Student: The target is a eukaryotic peptidylprolyl isomerase: MQTTGSGIQYQVTKQGDGGAKPPKGTKVKAHYTGWLKGFNDGPAFDSSRTKGRFFEFQAGVGQVIPGWDEMICDMTKGEARNIILPPNMAYGSRGAGGVIPPNATLYFEMELVDF

The starting nanobody, numbered sequentially, is: QVQLVESGGGLVQPGGSLRLSCAASGSISNMYGMGWYRQAPGKQRELVAHIWFNGYTNYADSVKGRFTISRDNAKNTVYLQMNSLKPEDTAVYYCNERRPREDGDFLPIALEDGSWGQGTQVTVSS

Co-folded model of the target and the binder:
């Protein structure tokens, strides 16, 4: 895995087209699955794949947690990654509802399907 | 519910500076994400700048290097320092809270819009 300056660890699992990365504000279509314990470790807390629809959002403009904005803006179309988000790039000490506890490291598989 | 009040707008000549403030009050917890948006007549509202709880920032390309977003957690206030203003920056400027969803689709990735301010007019003309 590679480690970014922000402390995100990632590994490219599917090569994208090697073309443009999404400019800020671009609507992207993504797939993901998220875990609390590790990749494929225990039940996923959420997945777009089981919903049967894309997660769509504007890249790089604060519509998603900071680790997602950093990763998606660095990907090319068709690229998939396993990413490990430290709490500071996710929900910090706050957590999220009863789903994400405080100071949680998050594990995602994510795919930039289209933009 | 958090209430947001913008201030600091006005009329300024090209090349001038303004500092906008967004004071938060009400049911304030940690402000996870705060942003400045602007809307010119006949245009869609667009992001200008966003600041995260961790201090990271994002800027629209059109303002990068000229505008700086910052926050003062003790005052629950977010600022937008606008330098080298151009006529194209003329708009109503709004501040907005974004926060983690507590339930619903795409939790925990997607954030939701919380409160919006009433807006403050910035006019850049000679």
């Amino acid at each position: 895995m590679q480690t970014t300056g922000s402390g995100i660890q990632y590994q490219v699992t599917k090569q994208g087209d090697g073309g443009a990365k999404p400019p800020k504000g671009t609507k992207v279509k993504a797939h993901y699955t998220g875990w609390l314990k590790g990749f494929n470790d225990g039940p996923a807390f959420d997945s777009s794949r089981t919903k049967g629809r894309f997660f769509e959002f504007q890249a790089g403009v604060g519509q998603v947690i900071p680790g997602w904005d950093e990763m998606i803006c660095d990907m090319t179309k068709g690229e998939a990654r396993n990413i490990i988000l430290p709490p500071n790039m996710a929900y910090g000490s706050r957590g999220a509802g009863g789903v994400i506890p405080p100071n949680a490291t998050l594990y995602f598989e994510m795919e930039l399907v289209d933009f | 519910q958090v209430q947001l009040v913008e201030s600091g707008g006005g009329l300024v000549q090209p090349g001038g500076s303004l500092r906008l403030s967004c004071a938060a009050s009400g049911s304030i917890s940690n402000m996870y994400g705060m942003g400045w948006y602007r809307q010119a007549p006949g245009k869609q509202r667009e992001l200008v700048a966003h600041i995260w709880f961790n201090g990271y920032t994002n800027y629209a390309d059109s303002v990068k290097g000229r505008f700086t977003i910052s926050r003062d957690n003790a005052k629950n206030t977010v600022y937008l320092q606008m330098n080298s203003l151009k006529p194209e920056d003329t708009a109503v400027y709004y501040c907005n809270e974004r926060r983690p969803r507590e339930d619903g689709d795409f939790l925990p990735i997607a954030l939701e819009d919380g409160s919006w301010g009433q807006g403050t007019q910035v006019t850049v003309s000679s």

Every structure and outcome here is predicted rather than measured.

What do the binder mutations Y32F, W52F, F106V and P108L do? Y32 and W52 flank target P66, F106 lies against target Y32 and F55, and P108 meets target F45, Y91 and I100.

Tutor: Together they are computed to be favorable, and this candidate becomes the current lead. Both new phenylalanines still meet P66, and L108 adds a backbone hydrogen bond to target D46. V106 withdraws while binder L107 takes over its hydrophobic spot, so CDR3 may sit better.

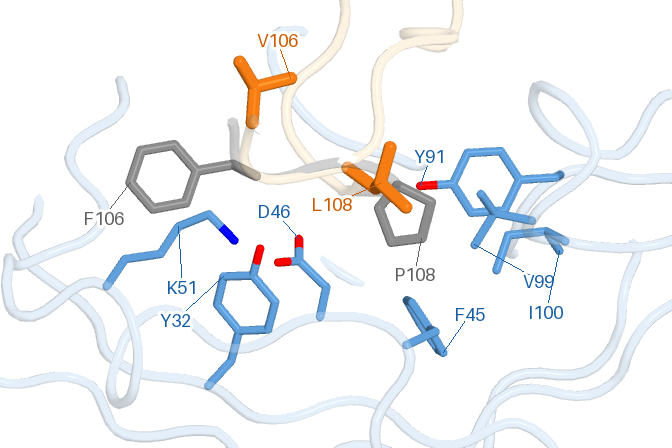
P108L and F106V near target Y32, D46 and Y91, with old side chains gray, new ones orange and target residues blue. Only one of the repeated predictions is pictured each time, with dashes for its possible hydrogen bonds; a bond that most other predictions lack is treated as absent in the text.

Student: What about F52M and I109D? F52 rests on target G62, I65 and P66, and I109 sits among target Y32, F55, W68 and F108.

Tutor: The pair is computed to be strongly unfavorable, with no reliable pose. Burying a charge in that aromatic pocket is probably costly.

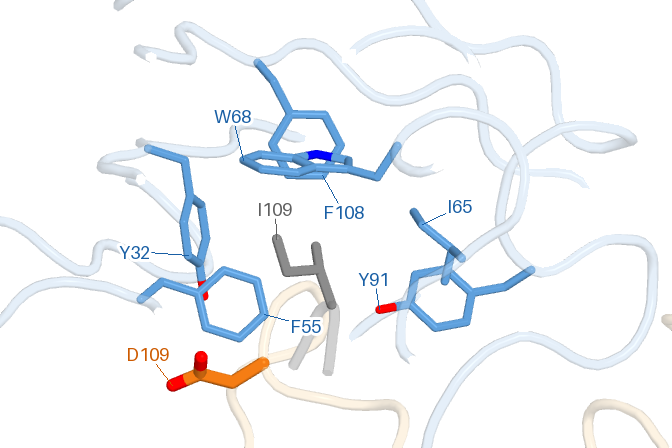
I109D overlaid on the earlier pose, near target Y32, F55 and W68.

Student: And F53I, Y56F and R98S? F53 contacts target P66, N88 and G92, Y56 grazes target E70, and R98 hydrogen-bonds to target V61's backbone.

Tutor: These are computed to be very unfavorable, and the placement becomes uncertain. Losing F53's ring or R98's hydrogen bond could be responsible.

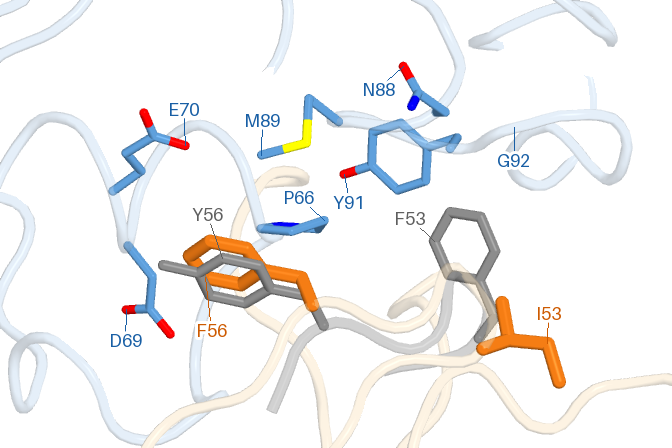
F53I and Y56F near target P66, E70 and N88.

Student: How do F52L, P100D, L107Y and L108R fare? F52 covers target G62, I65 and P66, P100 meets target Y91 and R94, L107 target F55, and L108 target V99.

Tutor: The set is computed to be strongly unfavorable. D100 pairs with R94 and Y107 adds hydrogen bonds, but L52 keeps only P66. New polar contacts may not repay lost packing.

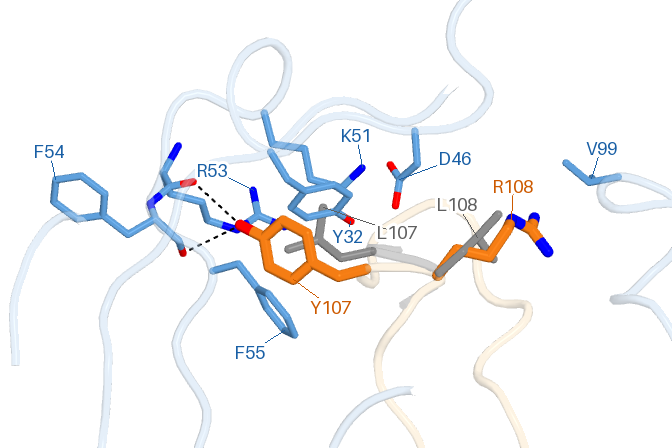
L107Y and L108R near target D46, R53, F55 and V99.

Student: Suppose F52L comes with I109L and L111Y? I109 fills the aromatic pocket, and L111 lies along target Q63 and V64.

Tutor: That is computed to be highly unfavorable, leaving no trustworthy pose. All three stay hydrophobic, so shape probably matters too.

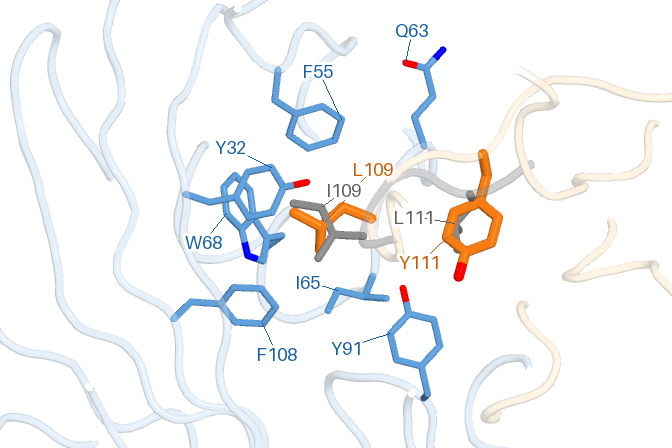
I109L and L111Y near target F55, Q63 and W68.

Student: What of Y56R and A110Y? Y56 only brushes target E70, and A110 touches target F55.

Tutor: They are computed to be favorable and join the current lead. R56 forms a salt bridge with E70 and meets target M89, while Y110 spreads across target F55, F57 and Q63. Complementary charge and broader aromatic coverage could both help.

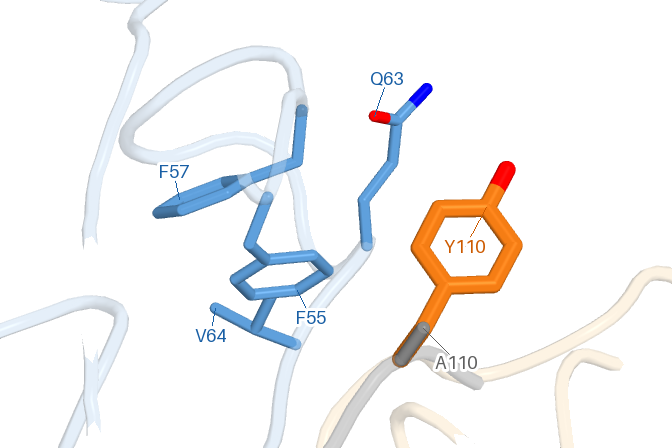
A110Y near target F55, F57 and Q63.

Student: And F52M with E102T? F52 now also reaches target D69, while E102 skims target R94 and G97.

Tutor: This candidate is computed to be unfavorable. T102 stays peripheral and M52 retains only P66, suggesting that a flexible chain covers this patch less well than a ring.

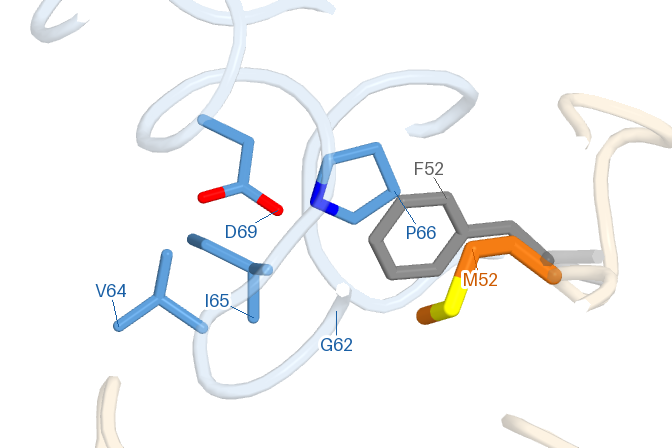
F52M near target G62, I65, P66 and D69.

Student: What happens with F52Y, N54A, R101S and Y110E? Besides F52's patch, N54 hydrogen-bonds to target N88's backbone, R101 grazes target A96, and Y110 covers target F55, F57 and Q63.

Tutor: The combination is computed to be markedly unfavorable. Y52 gains hydrogen bonds, but A54 loses its own, E110 keeps only F55, and binder F53 loses its grip. Those losses plausibly dominate.

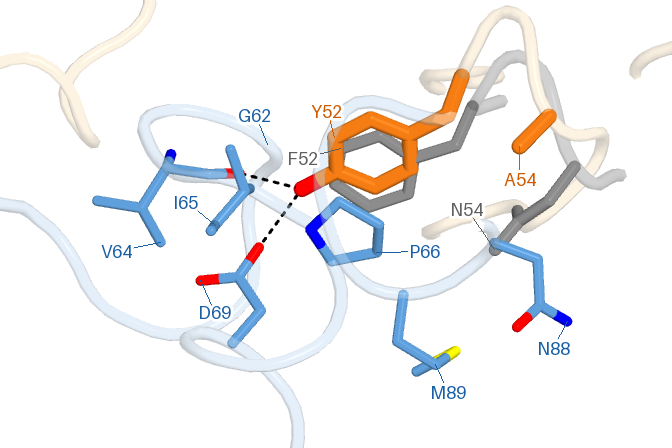
F52Y and N54A near target V64, D69 and N88.

Student: Consider F32L, H50W, F53G and V106P. F32 and F53 share target P66 and A90, H50 touches target G62, and V106 target K51.

Tutor: Collectively they are computed to be very unfavorable, without a dependable pose. Removing two rings may leave gaps, and tryptophan may crowd G62.

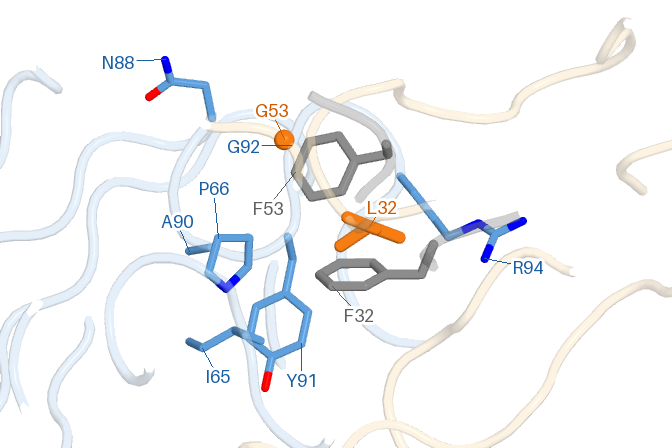
F32L and F53G near target P66, A90 and Y91.

Student: What about R56W, N58Q and P100M? R56 pairs with target E70, N58 lies loosely near target G60, and P100 meets target Y91 and R94.

Tutor: The trio is computed to be strongly unfavorable. Q58 gains hydrogen bonds, but the salt bridge disappears and binder F32 leaves target I65 and P66. The lost charge pair may contribute.

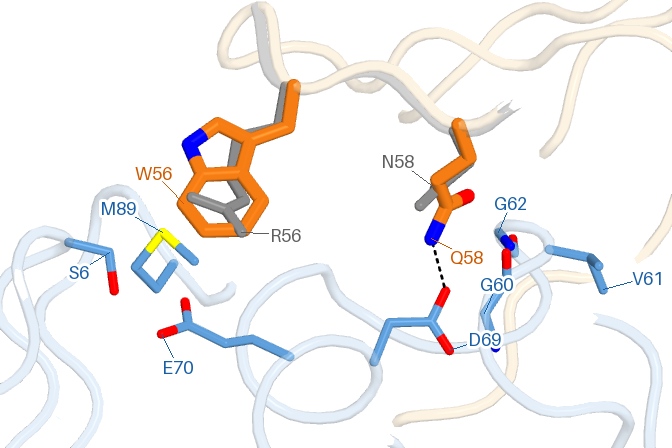
N58Q and R56W near target G60, D69 and E70.

Student: And R99E, R101S and L107G? R99 brushes target R94, R101 skims target A96 and G97, and L107 contacts target Y32, S48 and F55.

Tutor: This set is computed to be favorable and becomes the current lead. E99 forms a salt bridge with R94, while S101 and G107 make little or no contact. Replacing like charge with opposite charge is a plausible reason, though no mutation is isolated.

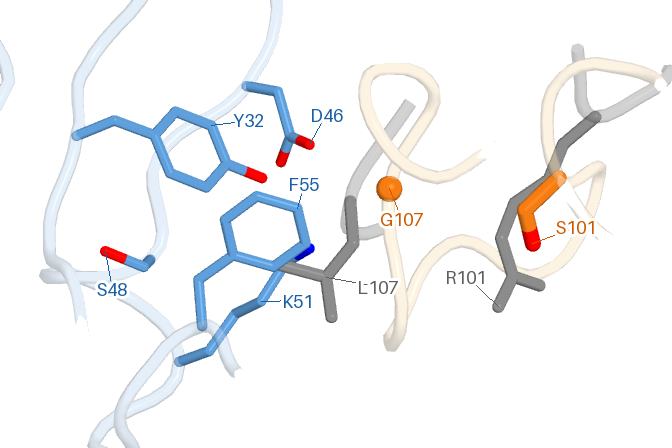
L107G and R101S near target Y32, S48 and F55.

Student: How about N30Y, G104A and L108R? The backbones of N30 and G104 bond to target R94 and K51 respectively, and L108 contacts target Y91, V99 and I100.

Tutor: These are computed to be about neutral, so the current lead stays. Y30 lies against R94, A104 keeps its bond, and R108 trades some packing for a backbone bond to target D46. Gains and losses may cancel.

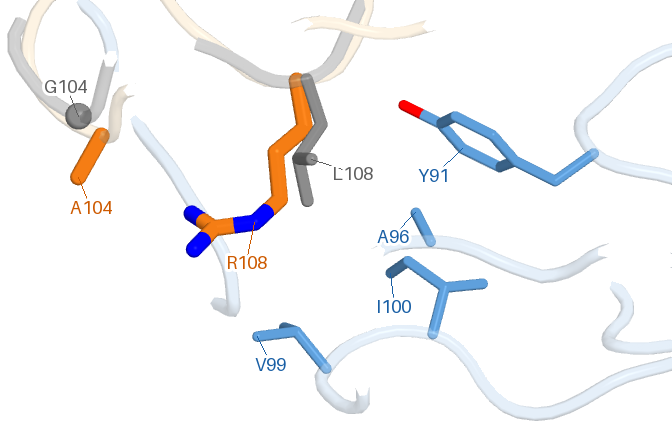
L108R and G104A near target Y91, V99 and I100.

Student: What do N30G, I109R and Y110R do? N30 bonds to target R94, I109 occupies the pocket, and Y110 covers target F55 and F57.

Tutor: They are computed to be unfavorable. The pose shifts and none of the three holds a steady contact, probably because arginines suit these aromatic surfaces poorly.

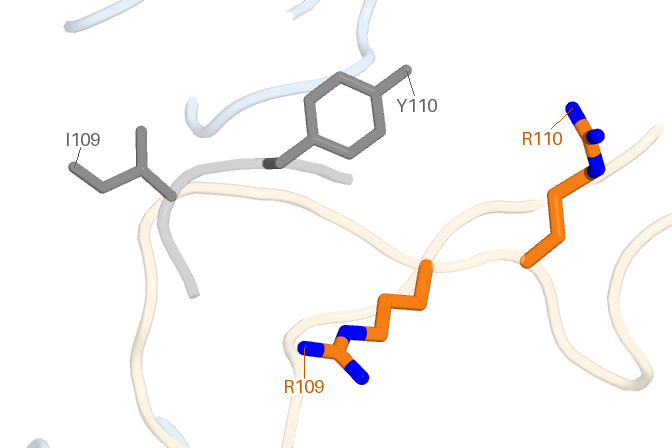
I109R and Y110R, with the old binder overlaid on the new pose and no target residue close enough to draw.

Student: And F52L, N58G and I109L? F52 and I109 sit as before, and N58 now contacts target G60 and V61.

Tutor: This too is computed to be unfavorable. L109 keeps most pocket contacts, but L52 holds only P66 and G58 loses contact, which points tentatively to CDR2.

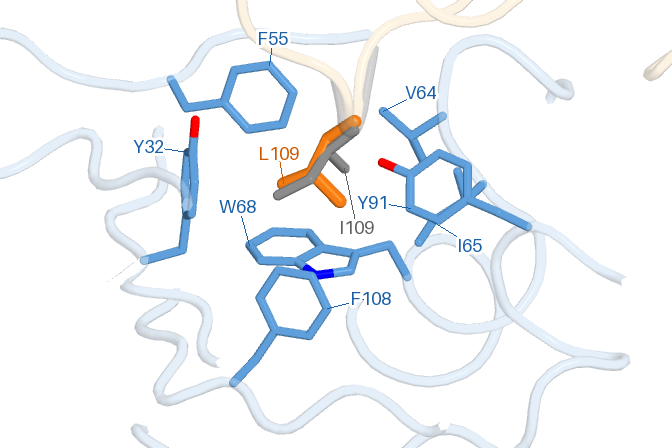
I109L near target Y32, F55, W68 and F108.

Student: What about R98Y and Y110F? R98 hydrogen-bonds to the backbone of target V61 and G62, and Y110 lies over target F55, F57 and Q63.

Tutor: The pair is computed to be strongly unfavorable. F110 preserves those contacts while Y98 loses the hydrogen bonds, making R98Y the likelier cause.

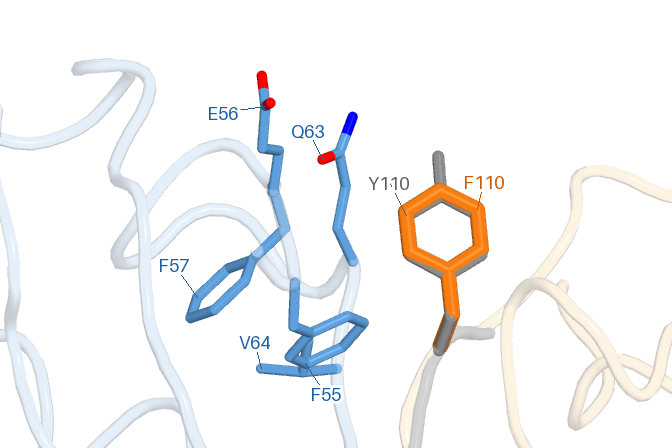
Y110F near target F55, F57 and Q63.

Student: Take H50D, N54D, R56E and D105G. H50 touches target G62, N54 bonds to target N88, and R56 and D105 pair with target E70 and R53 respectively.

Tutor: They are computed to be very unfavorable, with no credible pose. Both salt bridges become impossible, and the added acids may repel target D69 and E70.

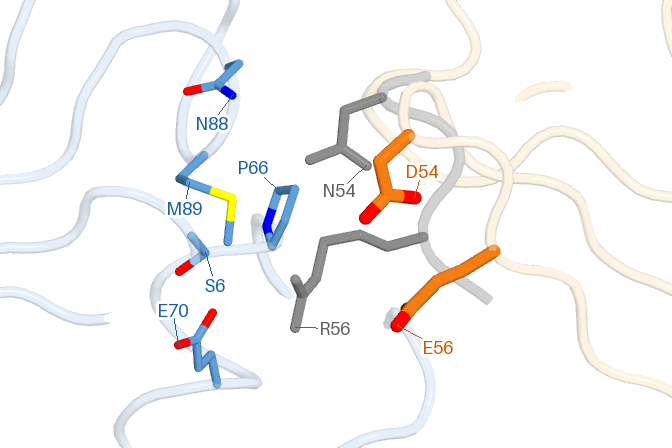
R56E and N54D near target E70, N88 and M89.

Student: And F53H with N58P? F53 contacts target P66, N88, A90 and G92, and N58 target G60 and V61.

Tutor: These are computed to be sharply unfavorable. H53 bonds to A90's backbone but loses P66 and G92, and binder H50 and F52 also shed contacts. Proline may distort CDR2.

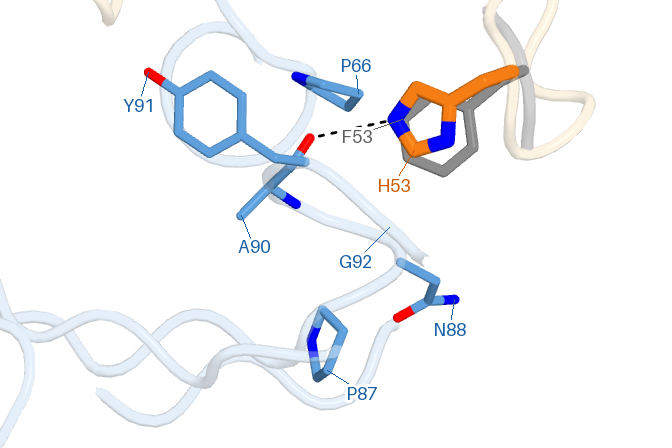
F53H near target P66, N88 and A90.

Student: What of R56N and R98L? R56 pairs with target E70, and R98 bonds to target V61 and G62.

Tutor: The result is computed to be strongly unfavorable, and no pose is convincing. Asparagine lacks the charge and leucine cannot make side-chain hydrogen bonds, so two polar anchors are probably lost.

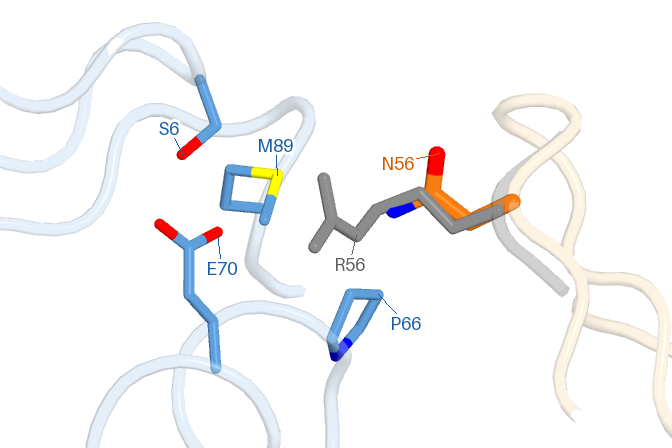
R56N near target E70 and M89.

Student: Which design is best overall, and what does this target want?

Tutor: The current lead, carrying Y32F, W52F, Y56R, R99E, R101S, F106V, L107G, P108L and A110Y, is computed to be far more favorable than the start: QVQLVESGGGLVQPGGSLRLSCAASGSISNMFGMGWYRQAPGKQRELVAHIFFNGRTNYADSVKGRFTISRDNAKNTVYLQMNSLKPEDTAVYYCNEREPSEDGDVGLIYLEDGSWGQGTQVTVSS

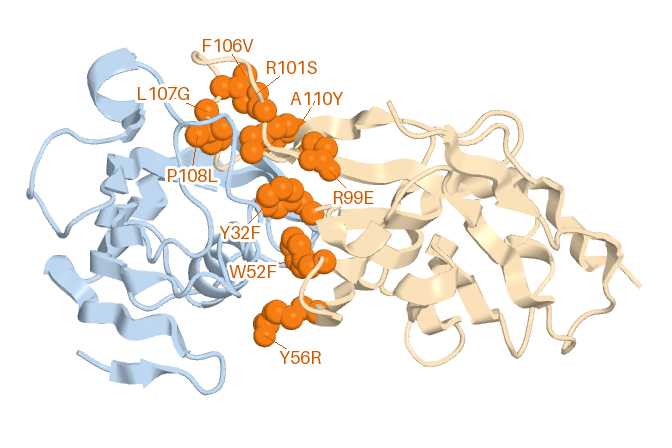
The final complex, with the target pale blue, the binder pale orange and changed side chains as orange spheres.

Mutations always came in groups, so individual preferences are inferred. The predictions favor hydrophobic I109 in the pocket of target Y32, F55, W68 and F108, with an aromatic at binder 110 over target F55 and F57. They favor phenylalanines at binder 52 and 53 around target P66, and binder R98 bonding to the backbone of target V61 and G62.

At the rim they favor opposite charges: binder R56, E99 and D105 facing target E70, R94 and R53 respectively. Binder 30, 104 and 108 appear more tolerant. The predictions argue against charge at 109 or 110, nonaromatic residues at 52 or 53, replacing R98, and giving up snug packing merely to add hydrogen bonds.